User: The target is a bacterial DUF433 domain-containing protein: MTAELVDAIPLSRDAHGVYRIGGNRVTLDLVVRAFNRGATPEEIAQDFPSLQLPDIYQVIGYYLKHGTELAEYFDRRNREEQQMLEAHREEWSPRGLRERLLARRPNR

The starting nanobody, numbered sequentially along its chain: QVQLVESGGGSVQAGGSLRLSCAASGTFKIINAMGWFRQAPGKEREGVAALSLWNGSPYYADSVKGRFTVSLDNAKNTVYLQMNSLKPEDTALYYCAAIKLDAYDPFDPDDYDYWGQGTQVTVSA

Predicted starting complex, target first:
Amino acid sequence: MTAELVDAIPLSRDAHGVYRIGGNRVTLDLVVRAFNRGATPEEIAQDFPSLQLPDIYQVIGYYLKHGTELAEYFDRRNREEQQMLEAHREEWSPRGLRERLLARRPNR
Amino acid sequence: QVQLVESGGGSVQAGGSLRLSCAASGTFKIINAMGWFRQAPGKEREGVAALSLWNGSPYYADSVKGRFTVSLDNAKNTVYLQMNSLKPEDTALYYCAAIKLDAYDPFDPDDYDYWGQGTQVTVSA
């Protein structure tokens, strides 16, 4: 059997179901949003030095080929963000909102 | 690297209006949200308004809802704070701030990666 030229897409899913790049805290959502606003992979790498440039290219390439398959993921992520902020609207005091958002962040 | 420059501050009588601007330079494309904070003498810095740059959702502190509006001009990489029906208690140094990560607390200043120098707003009775 001849080995094929294949790489795994450098995405990992954390305990909260969030895709992150190369085991990094930077999310798939952030890279895709920056790309859709016109950022190049090189500009993304400059502003997020923990990301490796090849990983950024691979993730963007995957997004461009499989955007339909990722659409439900991005819809879910948007709904979760909106639900979190709406559920804490009257608690937009620094005390309450800070504690809830910190509990949600995966790098804590 | 993002650099933020506020403008539009000044003095106005109660009931008046001001429009603050925050021009962003550098890699504006990686900014997820921008927020406005203010600090009055002897008080802690507090969140005023924030705007998600990806879904367009605005967020307001209760003290400014219905009076202040946050908006974006993508062509100029500029976020605005339209302040109407100003009151003496709105007197403060106003700061623009930005977040490049997608997990954020819009009113926690520790979550913001970039800050402007601030612009003074003074509202006379």

Model: All structures and binding outcomes here are computed predictions, not experimental measurements.

User: The binder's Tyr104, in the CDR3 loop, has no steady target contact. Does changing tyrosine 104 to histidine leave binding unchanged?

Model: No, predicted binding goes down, and the mutant has no reliable pose. The contacts don't explain why.

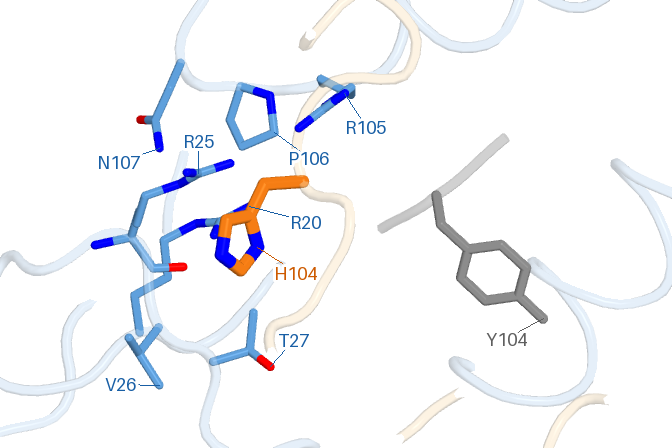
Tyrosine 104 to histidine, overlaid on the earlier pose, with the old side chain gray, the new one orange and target residues, including Arg25 and Arg105, blue. Here and below, any dashes link polar atoms that lie close in one sampled model; the description keeps to bonds found in a majority of the models.

User: In CDR1, Lys29 lies against the target's Arg37, Gly38 and Ala39, hydrogen-bonds to Gly38's backbone and forms a salt bridge with Glu43. In CDR2, Trp54 rests on the target's Arg33, and Asn55 grazes Glu81 and Gln82. Does changing lysine 29 to arginine, tryptophan 54 to leucine and asparagine 55 to glycine strengthen the hold?

Model: No, predicted binding gets weaker, with no clear placement. Losing the broad ring against Arg33 may matter, but no change is isolated.

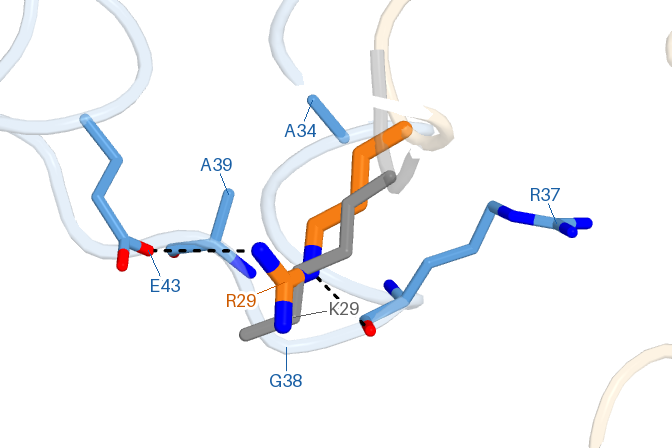
Lysine 29 to arginine, with target residues Arg37, Gly38, Ala39 and Glu43.

User: In CDR3, Lys100 hydrogen-bonds to the backbone of the target's Asp47 and touches Phe48, while Asp102 meets the target's Thr27. Asp105 and Asp111 lack steady contacts. With lysine 100 to histidine, aspartates 102 and 105 to asparagine and aspartate 111 to leucine, does the mutant hold on as well as before?

Model: No, it is predicted to hold on less well, and its position is uncertain. Histidine may lack the reach for Asp47, though removing so much charge could also contribute.

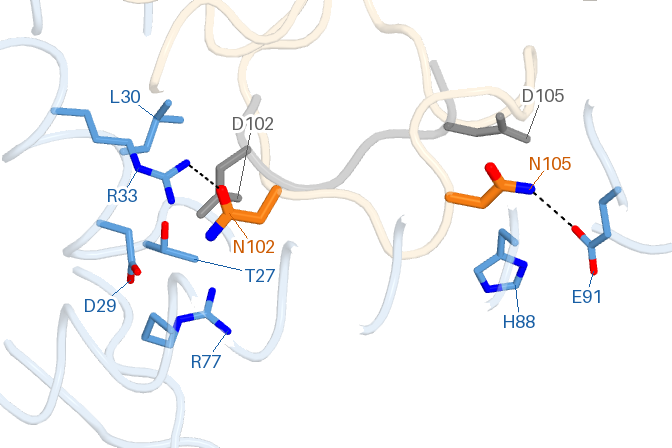
Aspartates 102 and 105 to asparagine, with target residues Thr27, Arg77 and His88.

User: The binder's Phe28 and Trp54 lean on the target's Arg37 and Arg33 respectively, while Asp110 and Asp111 have no lasting contacts. Good or bad for binding: phenylalanine 28 and tryptophan 54 to leucine, with aspartates 110 and 111 to glycine?

Model: Bad, in the prediction, and no dependable pose emerges. Aromatic rings suit arginine's flat, charged end better than leucine does, and the glycines may also loosen CDR3.

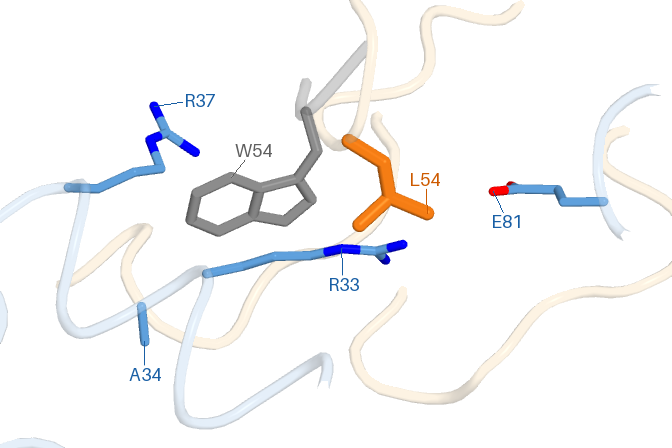
Tryptophan 54 to leucine, overlaid on the earlier pose, with target residues Arg33 and Arg37.

User: The binder's Asn55 only brushes the target's Glu81 and Gln82. Does asparagine 55 to proline leave binding unchanged?

Model: No, predicted binding drops, leaving the placement unresolved. With so little contact to lose, proline's rigid backbone may be distorting CDR2.

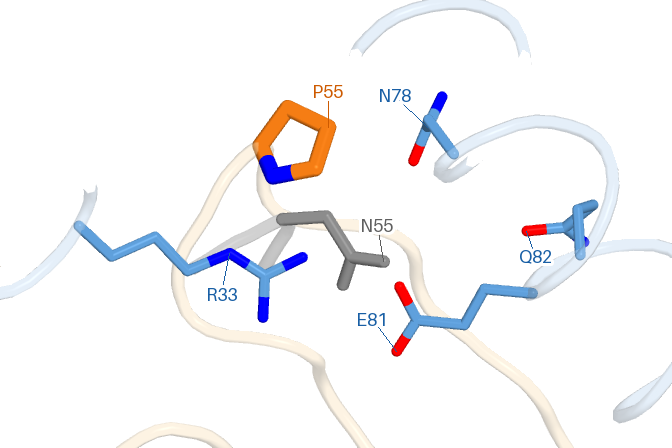
Asparagine 55 to proline, with target residues Glu81 and Gln82.

User: Leu101, in CDR3, sits against the target's Phe48. Does leucine 101 to glycine strengthen the hold?

Model: No, predicted binding stays roughly where it was. The pose shifts, and glycine just skims the target's Leu30. Leucine apparently contributes little, or the shift compensates. The starting nanobody remains the best design so far.

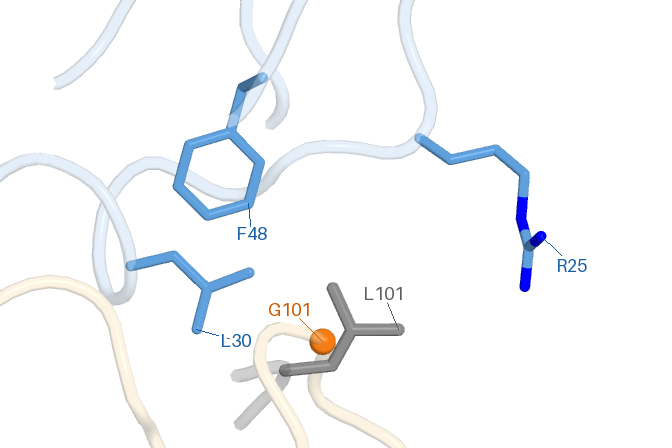
Leucine 101 to glycine, with target residues Arg25, Leu30 and Phe48.

User: The binder's Thr27 hydrogen-bonds to the target's Asp47, Lys29 contacts Arg37 through Ala39 and Glu43, Ile30 meets Asp47 and Phe48, and Leu53 grazes Arg37. With threonine 27 to asparagine, lysine 29 and isoleucine 30 to tyrosine and leucine 53 to isoleucine, does it hold on as well?

Model: No, the modelled hold is weaker, without a trustworthy pose. The bulky tyrosines may crowd CDR1 against the target, although any of the changes could be responsible.

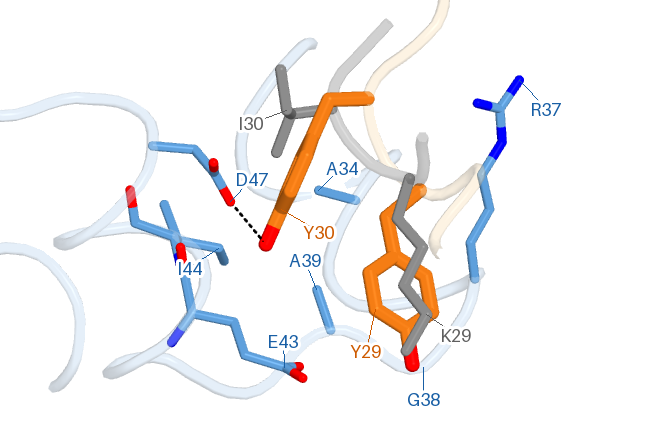
Lysine 29 and isoleucine 30 to tyrosine, with target residues Arg37, Glu43 and Asp47.

User: Back to the binder's Leu101, against the target's Phe48. Good or bad for binding: leucine 101 to phenylalanine?

Model: Good, with a large predicted gain, making this the best design so far. The ring contacts the target's Arg25 as well as Phe48, probably spanning a patch that leucine underfills. Elsewhere, the binder's Thr27, Ile30 and Tyr59 gain contact with the target's Glu43, Ile44 and Arg89 respectively. The binder's Lys29 loses its hydrogen bond and salt bridge, and Pro106 eases off the target's Leu85.

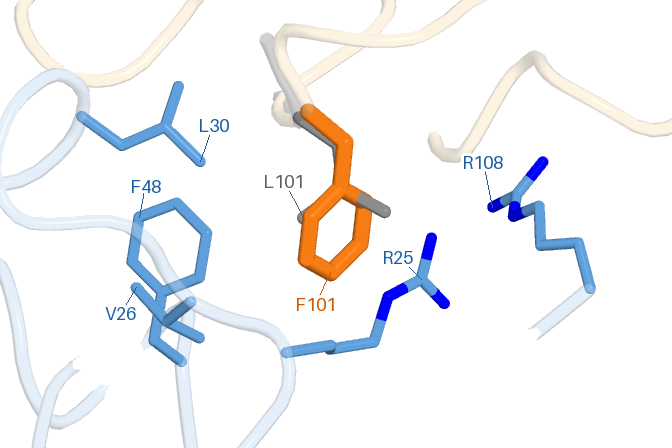
Leucine 101 to phenylalanine, with target residues Arg25, Leu30 and Phe48.

User: The binder's Tyr104 now lightly touches the target's Glu81, Leu85 and Leu101. Does tyrosine 104 to methionine leave binding unchanged?

Model: No, predicted binding falls sharply, and no pose is convincing. Such light contacts don't explain this, but tyrosine may support the loop's shape in this sequence.

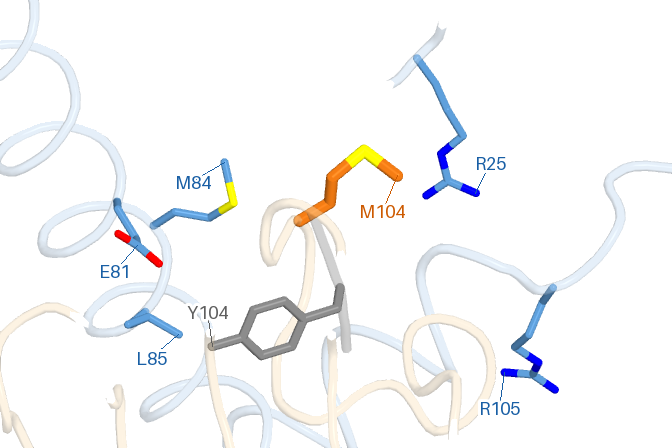
Tyrosine 104 to methionine, with target residues Glu81, Met84 and Leu85.

User: The binder's Thr27 touches the target's Glu43 and hydrogen-bonds to Asp47. Tyr104 and Pro106 both graze the target's Leu85 and nearby residues. Does threonine 27 to proline, with tyrosine 104 to methionine and proline 106 to leucine, strengthen the hold?

Model: No, computed binding gets weaker. The binder's Met104 meets the target's Met84 and forms a backbone hydrogen bond to His88, while Leu106 reaches Leu85 and Asp105 reaches His88. But Pro27 touches Asp47 without hydrogen-bonding, and the binder's Ile30 loses the target's Ala34 and Ile44. Losses in CDR1 may outweigh gains in CDR3.

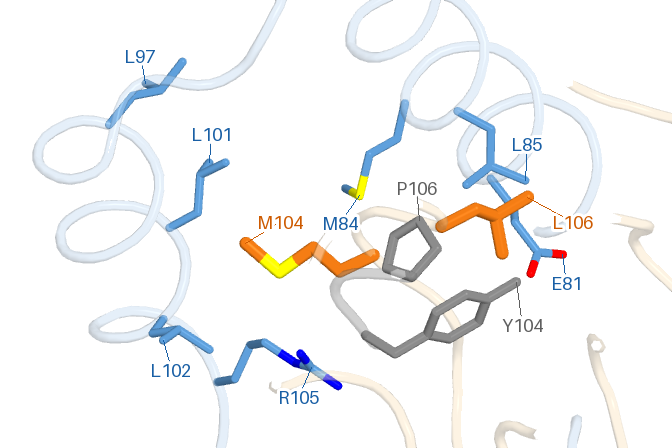
Tyrosine 104 to methionine and proline 106 to leucine, with target residues Met84 and Leu85.

User: The binder's Asp102 hydrogen-bonds to the target's Thr27, touches Leu30 and pairs with Arg77, near the like-charged Asp29. Ala103 touches the target's Arg105, and Tyr104 and Pro106 graze Leu85. With aspartate 102 to glutamate, alanine 103 to proline, tyrosine 104 to methionine and proline 106 to leucine, does it hold on as well?

Model: Yes, and even better in the prediction, so this becomes the best design so far. Glu102 keeps aspartate's interactions and also nestles against the target's Thr27. Pro103 and Leu106 lie on the target's Leu85, and Met104 on Met84. Nonpolar side chains plausibly suit this greasy helix face, but methionine alone hurts, so the credit belongs to the combination.

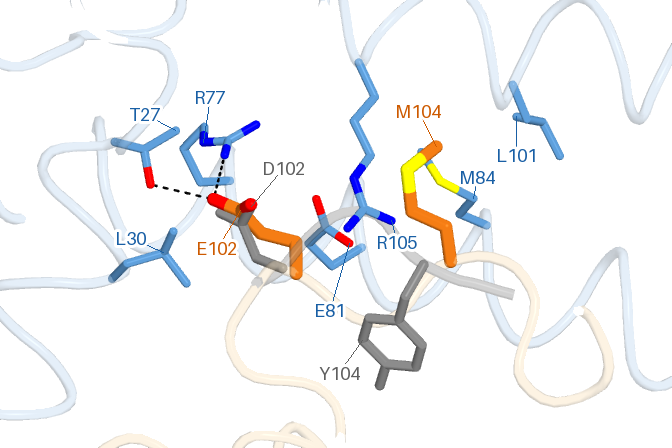
Aspartate 102 to glutamate and tyrosine 104 to methionine, with target residues Thr27, Arg77 and Met84.

User: The binder's Tyr59 covers the target's Leu85 and Arg89, Lys100 engages Asp47 and Phe48, Phe101 spans Arg25, Leu30 and Phe48, and Asp105 touches His88. Good or bad for binding: tyrosine 59 to aspartate, lysine 100 to asparagine, phenylalanine 101 to leucine and aspartate 105 to glutamate?

Model: Bad, by a wide predicted margin, with no settled pose. Undoing the helpful phenylalanine probably contributes, and aspartate is a poor partner for the target's Leu85.

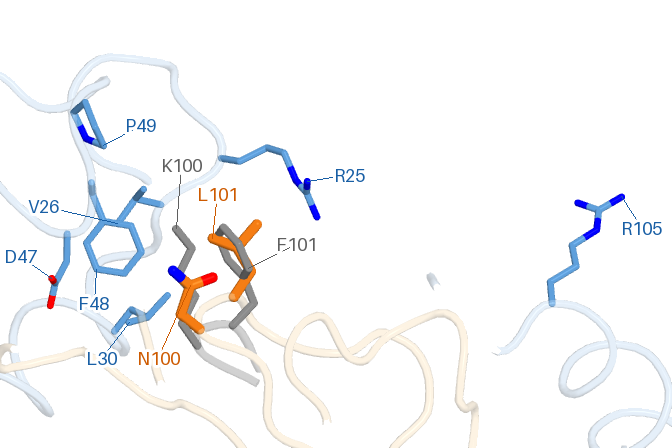
Phenylalanine 101 to leucine and lysine 100 to asparagine, with target residues Arg25, Asp47 and Phe48.

User: The binder's Thr27 touches the target's Glu43, while Ile99 and Asp111 make no steady contact. Do threonine 27 to proline, isoleucine 99 to valine and aspartate 111 to glutamate leave binding unchanged?

Model: No, modelled binding goes down. Pro27 meets the target's Asp47 instead, and the other new residues stay out of contact. The binder's Lys29 regains its hydrogen bond to the target's Gly38, but Tyr114 loses one to Asp47. Both mutants with Pro27 fare worse, hinting that it suits CDR1 poorly.

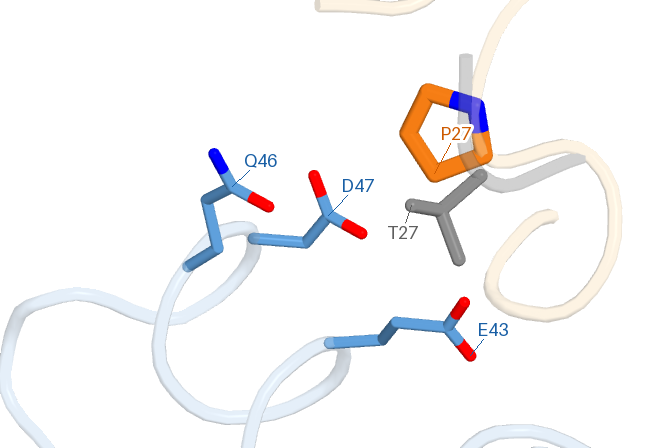
Threonine 27 to proline, with target residues Glu43, Gln46 and Asp47.

User: The binder's Lys100 engages the target's Asp47 backbone and Phe48, Leu106 rests on Leu85, and Asp111 has no steady partner. Does lysine 100 to asparagine, with leucine 106 and aspartate 111 to proline, strengthen the hold?

Model: No, predicted binding gets much weaker, and the placement is unclear. Asparagine lacks lysine's reach and charge beside the target's Asp47, but the prolines could also reshape CDR3.

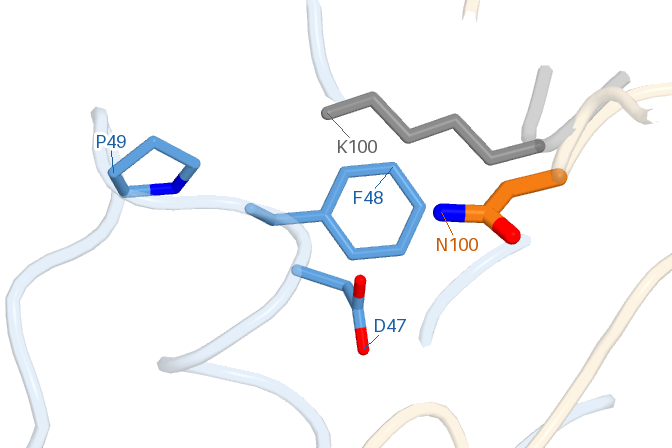
Lysine 100 to asparagine, overlaid on the earlier pose, with target residues Asp47, Phe48 and Pro49.

User: The binder's Asn32 skims the target's Leu30, Arg33 and Arg37. Phe101 spans Arg25, Leu30 and Phe48, Asp105 touches His88, and Leu106 meets Leu85. With asparagine 32 to aspartate, phenylalanine 101 to serine, aspartate 105 to arginine and leucine 106 to phenylalanine, does it hold on as well?

Model: No, it is predicted to hold on far less well, with no credible pose. Serine cannot cover the ring's patch, a likely cost, though the other changes may add to it.

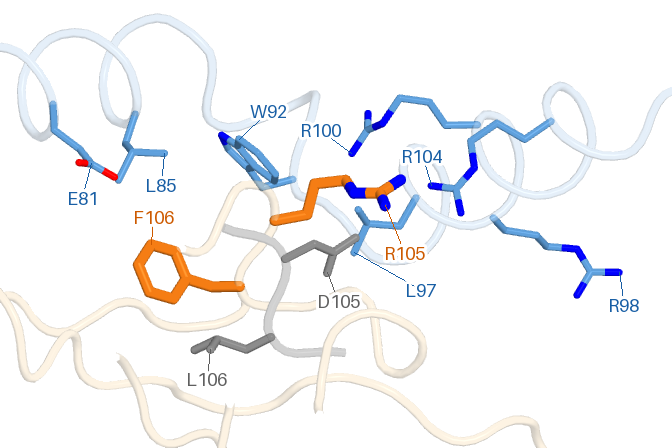
Aspartate 105 to arginine and leucine 106 to phenylalanine, with target residues Leu85, Trp92 and Arg100.

User: The binder's Ile30 contacts the target's Ala34, Asp47 and Phe48, Ser52 grazes Leu85, and Ile99 has no lasting contact. Good or bad for binding: isoleucine 30 to threonine, serine 52 to leucine and isoleucine 99 to valine?

Model: Good, as predicted binding improves, and all three are kept. Thr30 retains those contacts, reaches the target's Ile44 and hydrogen-bonds to Asp47. Leu52 settles on Leu85, while Val99 stays out of contact. Elsewhere, the backbone of the binder's Phe28 bonds to the target's Arg37, while backbone hydrogen bonds from Pro58 to Arg89 and Lys100 to Asp47 disappear. The new hydroxyl and added nonpolar contact plausibly help, though neither is tested alone.

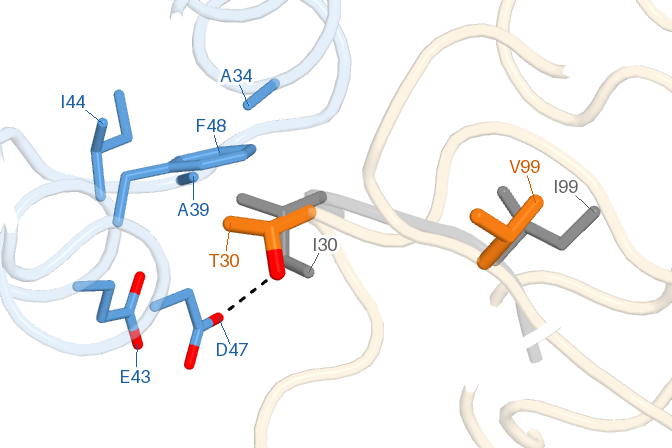
Isoleucine 30 to threonine and isoleucine 99 to valine, with target residues Ala34, Ile44, Asp47 and Phe48.

User: Which design is best overall, and what does this target want?

Model: That last mutant, with a confidently modelled interface and far better predicted binding than the start: QVQLVESGGGSVQAGGSLRLSCAASGTFKTINAMGWFRQAPGKEREGVAALLLWNGSPYYADSVKGRFTVSLDNAKNTVYLQMNSLKPEDTALYYCAAVKFEPMDLFDPDDYDYWGQGTQVTVSA

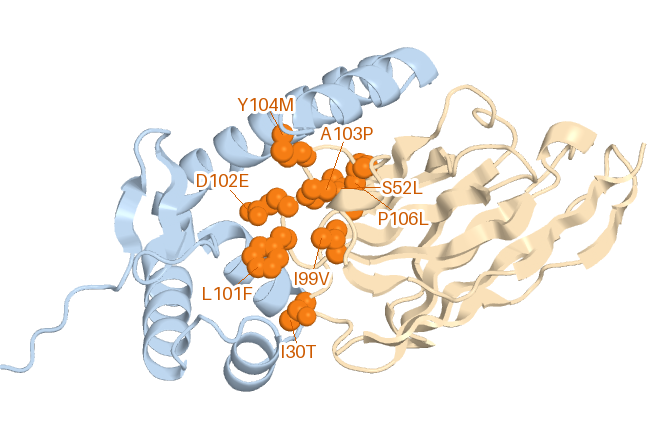
The final complex, with the target pale blue, the binder pale orange and changed side chains as orange spheres.

The predictions most clearly favor an aromatic ring at binder position 101, against the target's Arg25, Val26, Leu30 and Phe48. Other preferences are inferred from combined changes and contacts. The target's Asp47 suits hydrogen-bonding threonines at binder positions 27 and 30 and a salt bridge from Lys100. The CDR1 backbone bonds to the target's Arg37, Trp54 covers Arg33, and an acidic side chain at 102 pairs with Arg77. The target's Leu85 suits nonpolar partners, here Leu52, Tyr59 and Leu106.

The predictions argue against proline at binder position 55 and probably 27, and against histidine or methionine at 104 as a lone change. Mutants replacing Lys100 or Trp54, or putting tyrosines at 29 and 30, also fare worse, though always alongside other changes.